Biochemist: The target is a single-stranded DNA-binding protein from Bacteroidales.

Target sequence: MENWVNKVELRGNVGFDPKLISLEDGGSFIRFSLATNETFKNRKGELHEETVWHNIIAWNGKNIPDFSQIKKGSYLHVTGRIKSVQYQTKSGTERHTYEIIAVSIKLLDRESLE

Starting nanobody, numbered sequentially: QVQLQESGGGLVQPGGSLRLSCAASGFTGPTDLWRWYRQAPGEEREFVAFIIDFIPKTNYADSVKGRFTISRDNGKNTLYLQMNSLKPEDTAVYFCVAYTLDSSDSWGQGTQVTVSS

Modelled complex:
Amino acid sequence: MENWVNKVELRGNVGFDPKLISLEDGGSFIRFSLATNETFKNRKGELHEETVWHNIIAWNGKNIPDFSQIKKGSYLHVTGRIKSVQYQTKSGTERHTYEIIAVSIKLLDRESLE
Amino acid sequence: QVQLQESGGGLVQPGGSLRLSCAASGFTGPTDLWRWYRQAPGEEREFVAFIIDFIPKTNYADSVKGRFTISRDNGKNTLYLQMNSLKPEDTAVYFCVAYTLDSSDSWGQGTQVTVSS
Repeated sequence: MENWVNKVELRGNVGFDPKLISLEDGGSFIRFSLATNETFKNRKGELHEETVWHNIIAWNGKNIPDFSQIKKGSYLHVTGRIKSVQYQTKSGTERHTYEIIAVSIKLLDRESLE
Repeated sequence: QVQLQESGGGLVQPGGSLRLSCAASGFTGPTDLWRWYRQAPGEEREFVAFIIDFIPKTNYADSVKGRFTISRDNGKNTLYLQMNSLKPEDTAVYFCVAYTLDSSDSWGQGTQVTVSS
């Protein structure tokens, strides 16, 4: 039993068209952005809406739908883990961000009541 | 715009070694995948190796397996190819390719490797 937890649960819509990558060993993965839309009130009681974009990466696997079903606008439920990543810009500045490595993805029907 | 610059190619005798480097700049996000390809005169471009950035996974073409090692320097946006036990059939121009969310097919200009006695 681990003394740690790394789990993310997200529900939202795919942004731009996903990128599908096939590898020479027969593996494949898909990468896409997922938007979650949240509302809140500020100190003045004004309603604000915040969209947060999440970078999702998923290997092909049993809990991941056929990649062809994941398209711009798809409504998804995603569980996975956070991976911290670093890269260098052209000026040599180190940048930090994160990616979500999906463990499961469910394609959801849009609710007519929403 | 992502820019890739290969280096480290040259003339080497059979059985020798070379280490190729690929320096990258201009990224606006993390890379997902890096590949080495090569192209010999009169032949189509052929896969050599890949490395995945988000999990510890590498793969090699059968023709280089056991002789070549792909690796990354996480702090320097640099890709490497260590080539040992070189053979005349390894003679080619070697290209690196980097893949990001917003730039899927950034290629370098290539570096020539010639294995000849």

Structural biologist: Every structure and effect on binding here comes from computation, not experiment.

Biochemist: The first design puts serine in place of Gly26, leucine in place of Ile55 and isoleucine in place of Leu101. The originals graze target Lys90, rest on target Trp59 and meet target Arg31, respectively. Better or worse?

Structural biologist: Neither; predicted binding is about the same. The new side chains keep those partners, as conservative swaps often do, so the starting design remains our baseline.

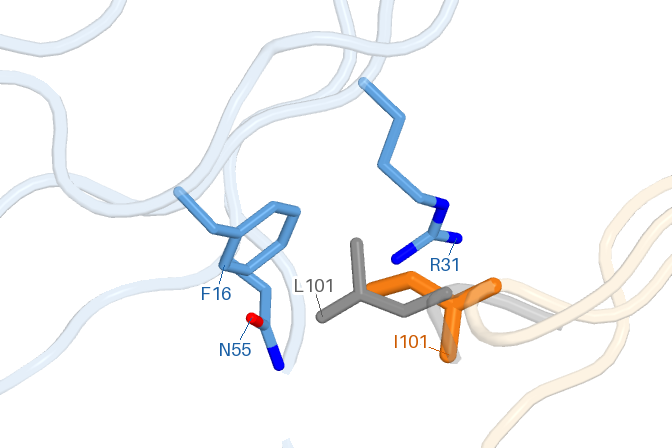
Isoleucine in place of Leu101 near target Phe16, Arg31 and Asn55, with the old side chain gray, the new orange and target residues blue. Each close-up shows one of several predicted models, with close polar atoms joined by dashes; the text follows the consensus of the predictions, so the two can differ.

Biochemist: In CDR1, Pro30 sits against target Val85, Tyr87, Thr97 and Glu99, while CDR3's Ser104 brushes target Lys19. Does asparagine in place of both weaken or strengthen association?

Structural biologist: Neither, by prediction. Asn30 keeps target Val85 and Glu99, and Asn104 has no lasting contact. Proline appears replaceable here.

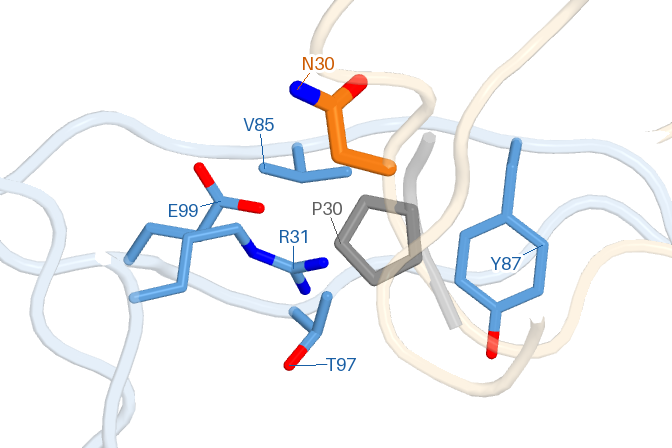
Asparagine in place of Pro30, with target Val85, Tyr87, Thr97 and Glu99.

Biochemist: Take leucine in place of Gly26, valine in place of Ile52 and tyrosine in place of Phe54. Ile52 touches target Leu23 and Trp59; Phe54 nestles among target Phe29, Ile57, Trp59, Lys83 and Ile101. Would dropping this design mean missing a better binder?

Structural biologist: No, predicted binding declines. Val52 loses target Leu23, and Tyr54 loses target Phe29 and Trp59. That greasy patch may dislike a hydroxyl, though no mutation is isolated.

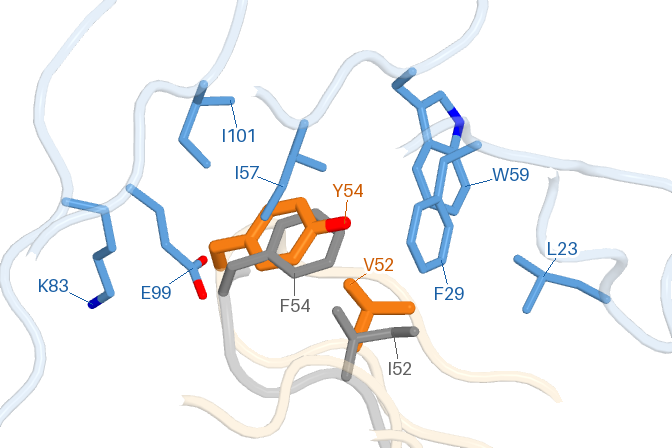
Tyrosine in place of Phe54 and valine in place of Ile52, with target Leu23, Phe29, Ile57 and Trp59.

Biochemist: How does isoleucine in place of Thr28 and Tyr99, with histidine in place of Lys57, compare? Thr28 makes a backbone hydrogen bond with target Tyr87, Tyr99 has no stable partner, and Lys57 pairs with target Asp25 while touching target Trp59.

Structural biologist: About level in the prediction. Neither isoleucine engages, but His57 hydrogen-bonds to target Asp25 and still covers the tryptophan, suggesting that a salt bridge is optional there.

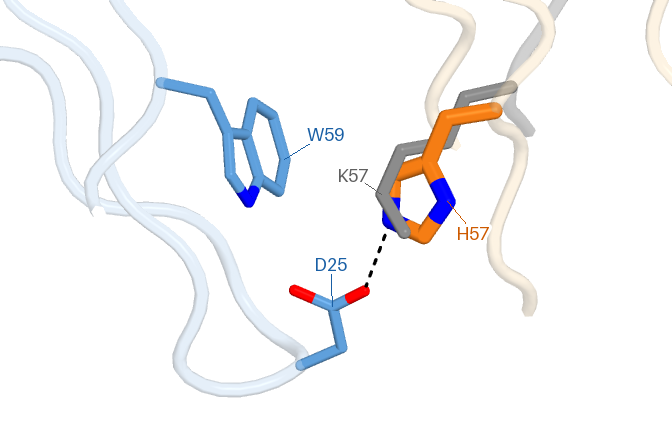
Histidine in place of Lys57, with target Asp25 and Trp59.

Biochemist: Arg35 forms a salt bridge with target Glu24 and hydrogen-bonds to target Ser22's backbone. What does glutamine in place of Arg35, with glutamate in place of Pro30, do to association?

Structural biologist: It weakens sharply in the prediction, with no reliable docked arrangement. Glutamine removes the positive charge, and Glu30 could repel target Glu99; either might be responsible.

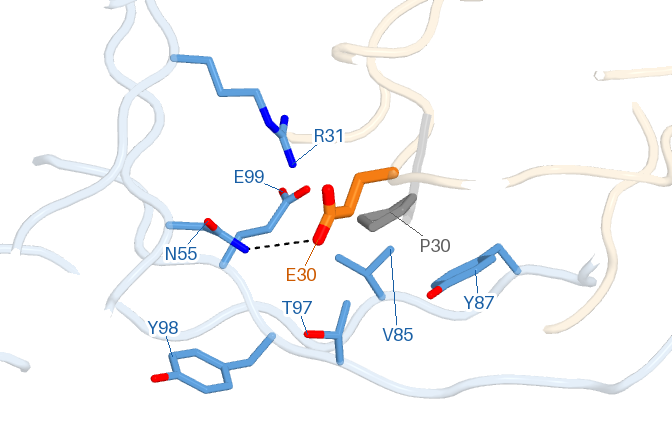
Glutamate in place of Pro30, with target Val85, Tyr87, Thr97 and Glu99.

Biochemist: Is tyrosine in place of Arg35 worth keeping, alongside leucine in place of Gly29, which only skims target Tyr87?

Structural biologist: No, computed binding falls steeply, and the binder again finds no convincing placement. Losing arginine is the common thread, although leucine could also distort CDR1.

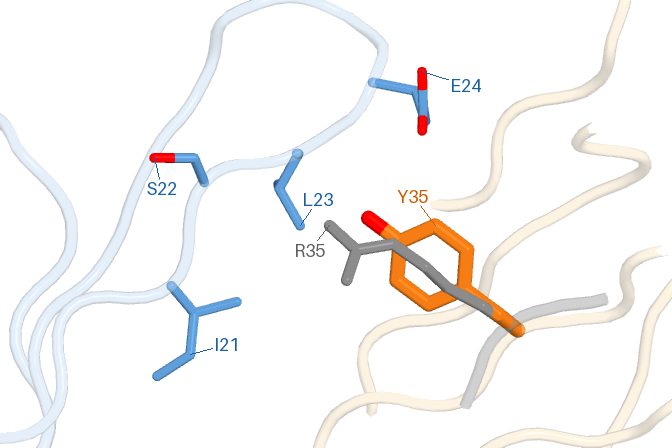
Tyrosine in place of Arg35, with target Ser22, Leu23 and Glu24.

Biochemist: Ile55 and Lys57 in CDR2 both lean on target Trp59, the lysine also pairing with target Asp25. Is aspartate in place of Ile55, with tyrosine in place of Lys57, better or worse?

Structural biologist: Predicted better, so both enter the baseline. Asp55 hydrogen-bonds to target Trp59, while Tyr57 lies against that ring and hydrogen-bonds to target Asp25, as binder Asn59 now does. This edge of the hydrophobic patch seems to reward polar partners.

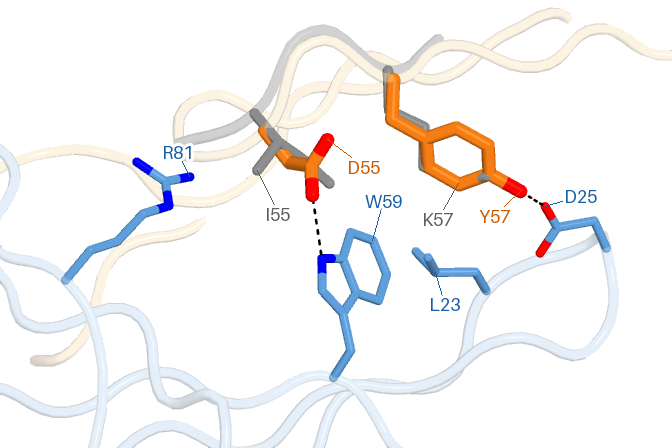
Tyrosine in place of Lys57 and aspartate in place of Ile55, with target Asp25 and Trp59.

Biochemist: Now valine in place of Phe54, in that hydrophobic patch, and isoleucine in place of Ser103, which makes a backbone hydrogen bond with target Lys19. Weaker or stronger?

Structural biologist: Much weaker, as modelled. Val54 no longer reaches target Phe29 or Trp59, and Ile103 loses the hydrogen bond. Valine is probably too small for the patch.

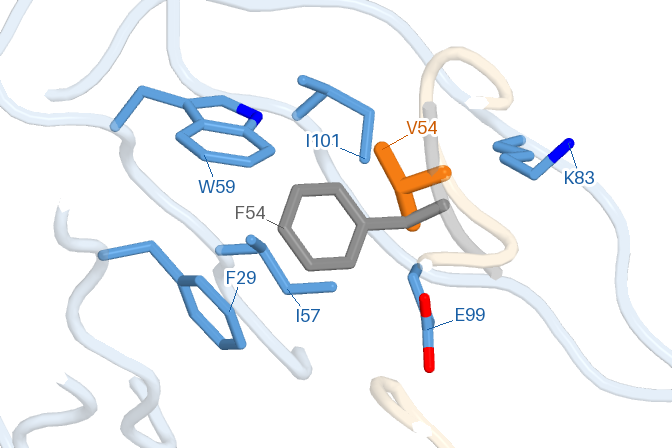
Valine in place of Phe54, with target Phe29, Ile57, Trp59 and Ile101.

Biochemist: Thr31 has no regular partner, and Thr100 makes a backbone hydrogen bond with target Lys19. Would I miss anything by skipping alanine in place of Thr31 with asparagine in place of Thr100?

Structural biologist: No, expected binding is about unchanged. Ala31 stays unengaged and Asn100 keeps the bond, which probably depends little on the side chain.

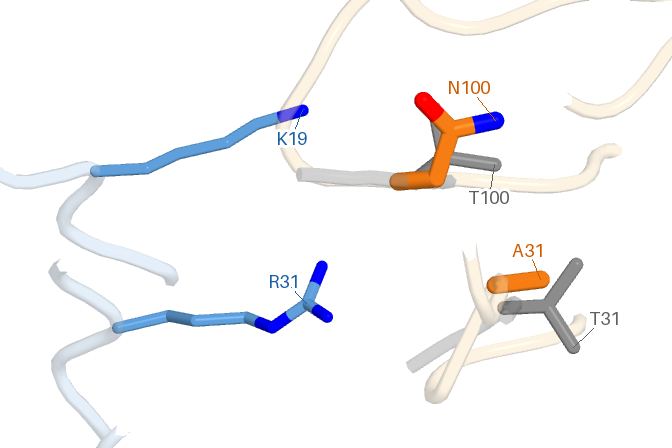
Asparagine in place of Thr100 and alanine in place of Thr31, with target Lys19 and Arg31.

Biochemist: Phe54 and Asp55 both touch target Trp59. Does glutamate in place of Phe54, with phenylalanine in place of Asp55, beat the baseline or trail it?

Structural biologist: It is predicted to trail. Phe55 takes over the hydrophobic patch but cannot make aspartate's hydrogen bond. Glu54 pairs with target Arg31 yet approaches target Glu99, so repulsion may offset that gain.

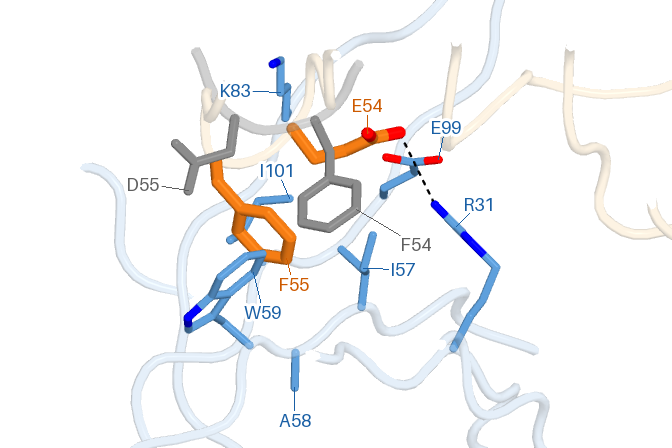
Glutamate in place of Phe54 and phenylalanine in place of Asp55, with target Arg31, Ile57, Trp59 and Glu99.

Biochemist: And arginine in place of Phe54, with histidine in place of Asn59, which hydrogen-bonds to target Asp25? Does association tighten or loosen?

Structural biologist: It loosens greatly in the model. Arg54 pairs with target Glu99 but nears target Arg31 and abandons the aromatic contacts, while His59 loses the hydrogen bond. With opposite target charges so close together, either charge at binder position 54 likely meets repulsion.

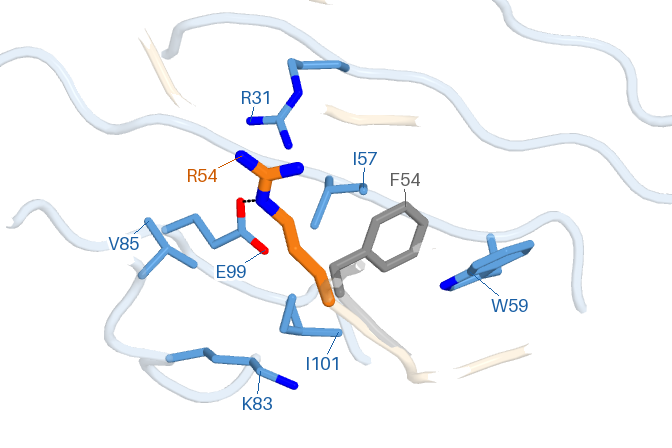
Arginine in place of Phe54, with target Arg31, Ile57, Trp59 and Glu99.

Biochemist: Phe27 lightly brushes target Tyr87, Gln88 and Thr89; Leu101 lies against target Phe16 and Arg31. Should I keep leucine in place of Phe27 with tryptophan in place of Leu101?

Structural biologist: Yes, predicted binding improves, and both join the baseline. Leu27 settles on target Tyr87. Trp101 spreads across target Arg31, Phe32, Asn55, Ile56 and Ile57 and hydrogen-bonds to target Glu99. The broad indole plausibly fills space that leucine leaves open, though the pair shares the credit.

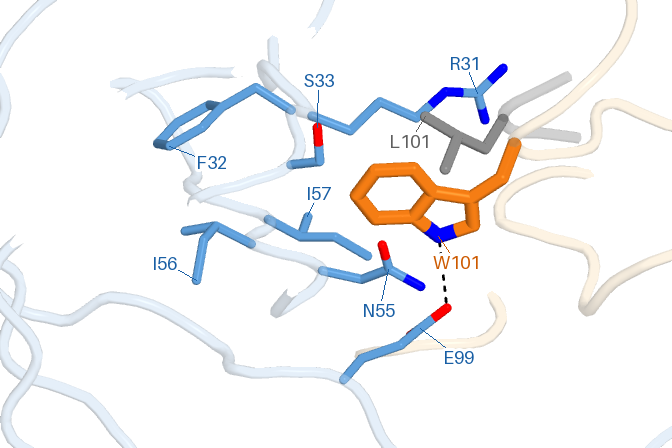
Tryptophan in place of Leu101, with target Arg31, Phe32, Asn55, Ile57 and Glu99.

Biochemist: Gly29 grazes target Tyr87, and Pro30 rests on target Val85, Tyr87 and Thr97. Is proline in place of Gly29, with leucine in place of Pro30, better or worse?

Structural biologist: Worse, by prediction. Pro29 meets target Tyr87 and Leu30 reaches target Asn55 and Glu99, but Leu27 and Trp101 each lose a contact. Shifting the rigid proline may disturb the loop.

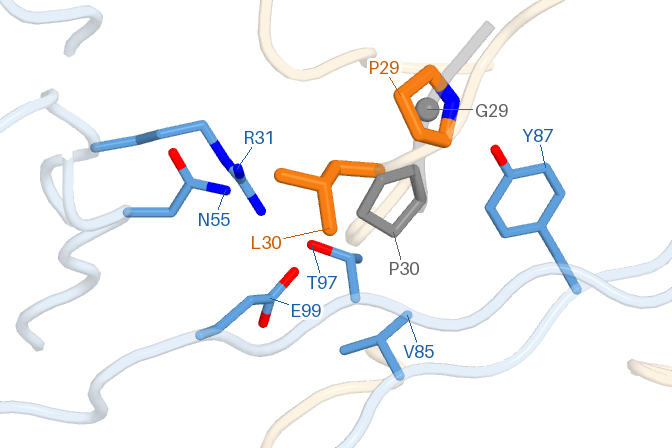
Leucine in place of Pro30 and proline in place of Gly29, with target Asn55, Val85, Tyr87 and Thr97.

Biochemist: Consider tyrosine in place of Gly26, near target Lys90; lysine in place of Arg35, paired with target Glu24; and isoleucine in place of Phe54, on the hydrophobic patch. Weaker or stronger?

Structural biologist: Far weaker, computationally. Tyr26 contacts target Lys90, and Lys35 keeps the salt bridge but loses target Ser22, while Ile54 loses target Trp59. Preserving charge and greasiness is apparently insufficient.

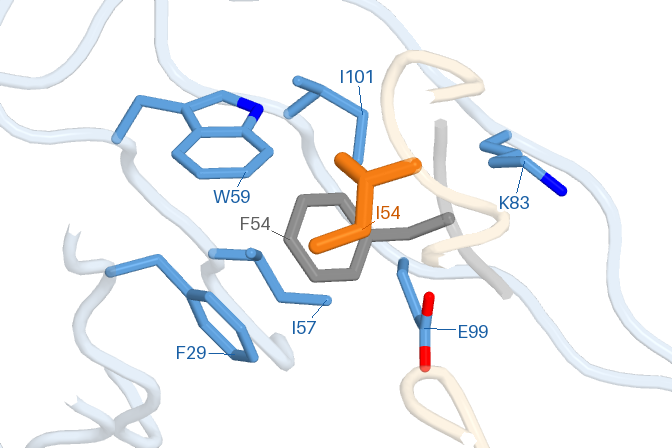
Isoleucine in place of Phe54, with target Phe29, Ile57, Trp59 and Ile101.

Biochemist: Asp32 touches target Phe29 and pairs with target Arg31, close to target Glu99. Is glycine in its place worth keeping, with alanine in place of peripheral Gly26 and serine in place of Asp55, target Trp59's partner?

Structural biologist: No, modelled binding drops. Ala26 remains marginal and Ser55 preserves the hydrogen bond, but Gly32 contacts nothing consistently. The lost salt bridge is the likeliest cost.

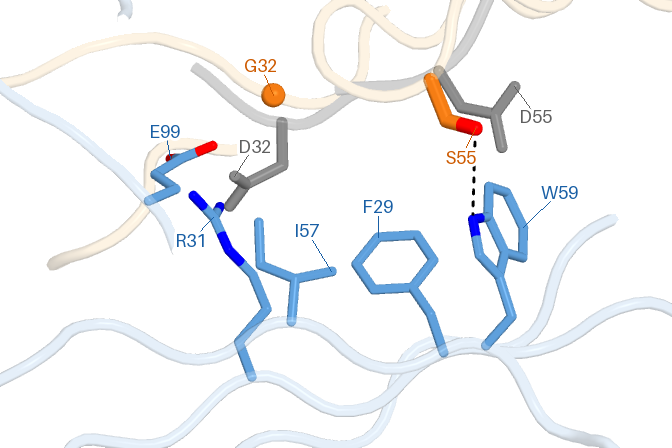
Glycine in place of Asp32 and serine in place of Asp55, with target Phe29, Arg31 and Trp59.

Biochemist: Asp53 just reaches target Lys83, and Asn59 rests on target Asp25. How does phenylalanine in place of Asp53, with serine in place of Asn59, compare?

Structural biologist: It is predicted to bind less well. Both positions keep much the same contacts, which leaves the decline unexplained.

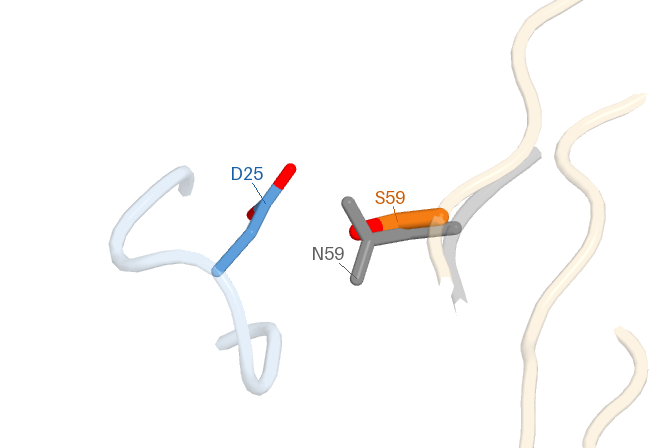
Serine in place of Asn59, with target Asp25.

Biochemist: Leu27 touches target Tyr87, Ile52 touches target Leu23 and Trp59, and Asp102 has no steady partner. Does phenylalanine in place of Leu27 and Asp102, with valine in place of Ile52, weaken or strengthen association?

Structural biologist: It strengthens predicted association, and all are carried forward. Neither phenylalanine holds a contact, but Val52 adds target Phe29, and binder Phe54, Asn59 and Thr100 gain hydrogen bonds. The loops may seat better, though valine also appeared in a weaker design and cannot claim the gain alone.

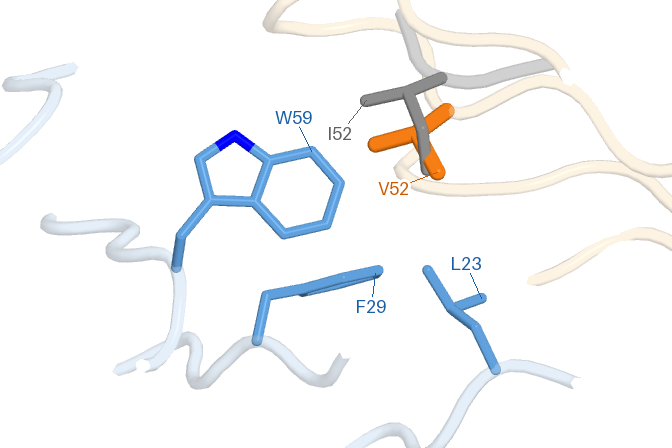
Valine in place of Ile52, with target Leu23, Phe29 and Trp59.

Biochemist: Asp32 pairs with target Arg31, and Trp101 now spans target Arg31, Asn55, Val85, Thr97 and Glu99. Would discarding glutamate in place of Asp32, with tyrosine in place of Trp101, lose a better binder?

Structural biologist: No, binding is expected to decline. Glu32 retains the salt bridge, but Tyr101 touches only target Lys19 and Arg31, probably giving up useful coverage.

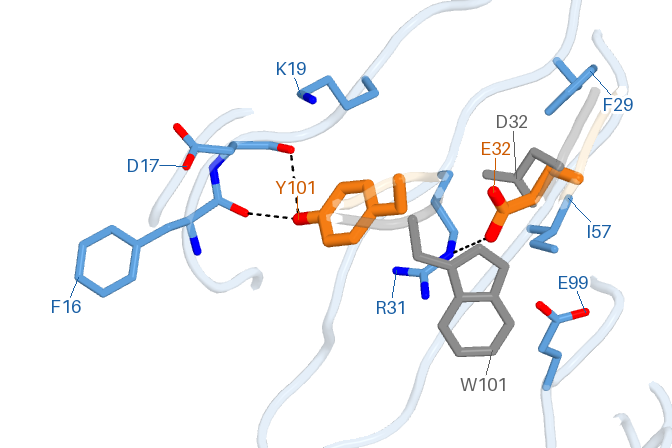
Tyrosine in place of Trp101 and glutamate in place of Asp32, with target Lys19, Arg31 and Glu99.

Biochemist: Which design is best overall?

Structural biologist: The baseline carrying Val52, Asp55, Tyr57, Trp101 and Phe102, with Phe27 restored. It has a confidently modelled interface and far better predicted binding than the start.

Its sequence: QVQLQESGGGLVQPGGSLRLSCAASGFTGPTDLWRWYRQAPGEEREFVAFIVDFDPYTNYADSVKGRFTISRDNGKNTLYLQMNSLKPEDTAVYFCVAYTWFSSDSWGQGTQVTVSS

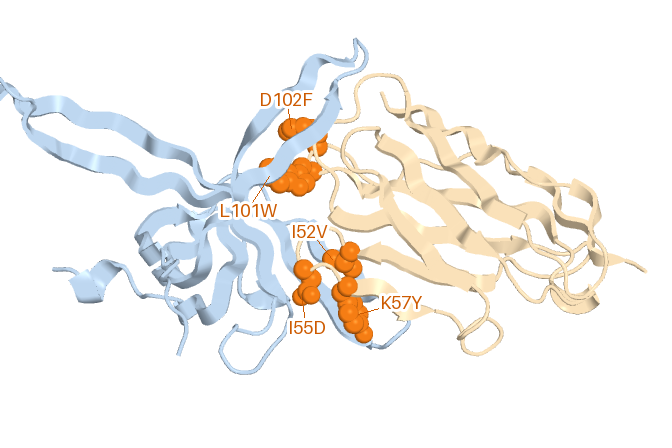
The final complex, with the target pale blue, the binder pale orange and side chains differing from the start as orange spheres.

Biochemist: What does this target want from a binder?

Structural biologist: Bearing in mind that mutations always come in groups, the predictions favor hydrophobic cover over target Leu23, Phe29, Ile57, Trp59 and Ile101, supplied by binder Phe54 and a branched aliphatic residue at 52. Around it, they favor polar partners: Asp55 for target Trp59, Tyr57 and Asn59 for target Asp25, Arg35 for target Glu24 and Ser22, and an acid at 32 for target Arg31. Binder position 101 suits tryptophan's broad ring, beside target Arg31 and Glu99.

Avoid shrinking, charging or hydroxylating Phe54, replacing Arg35, stripping Asp32's side chain, or putting bulky residues at 29 and 30. Binder positions 28, 31, 99, 100 and 104 appear more forgiving.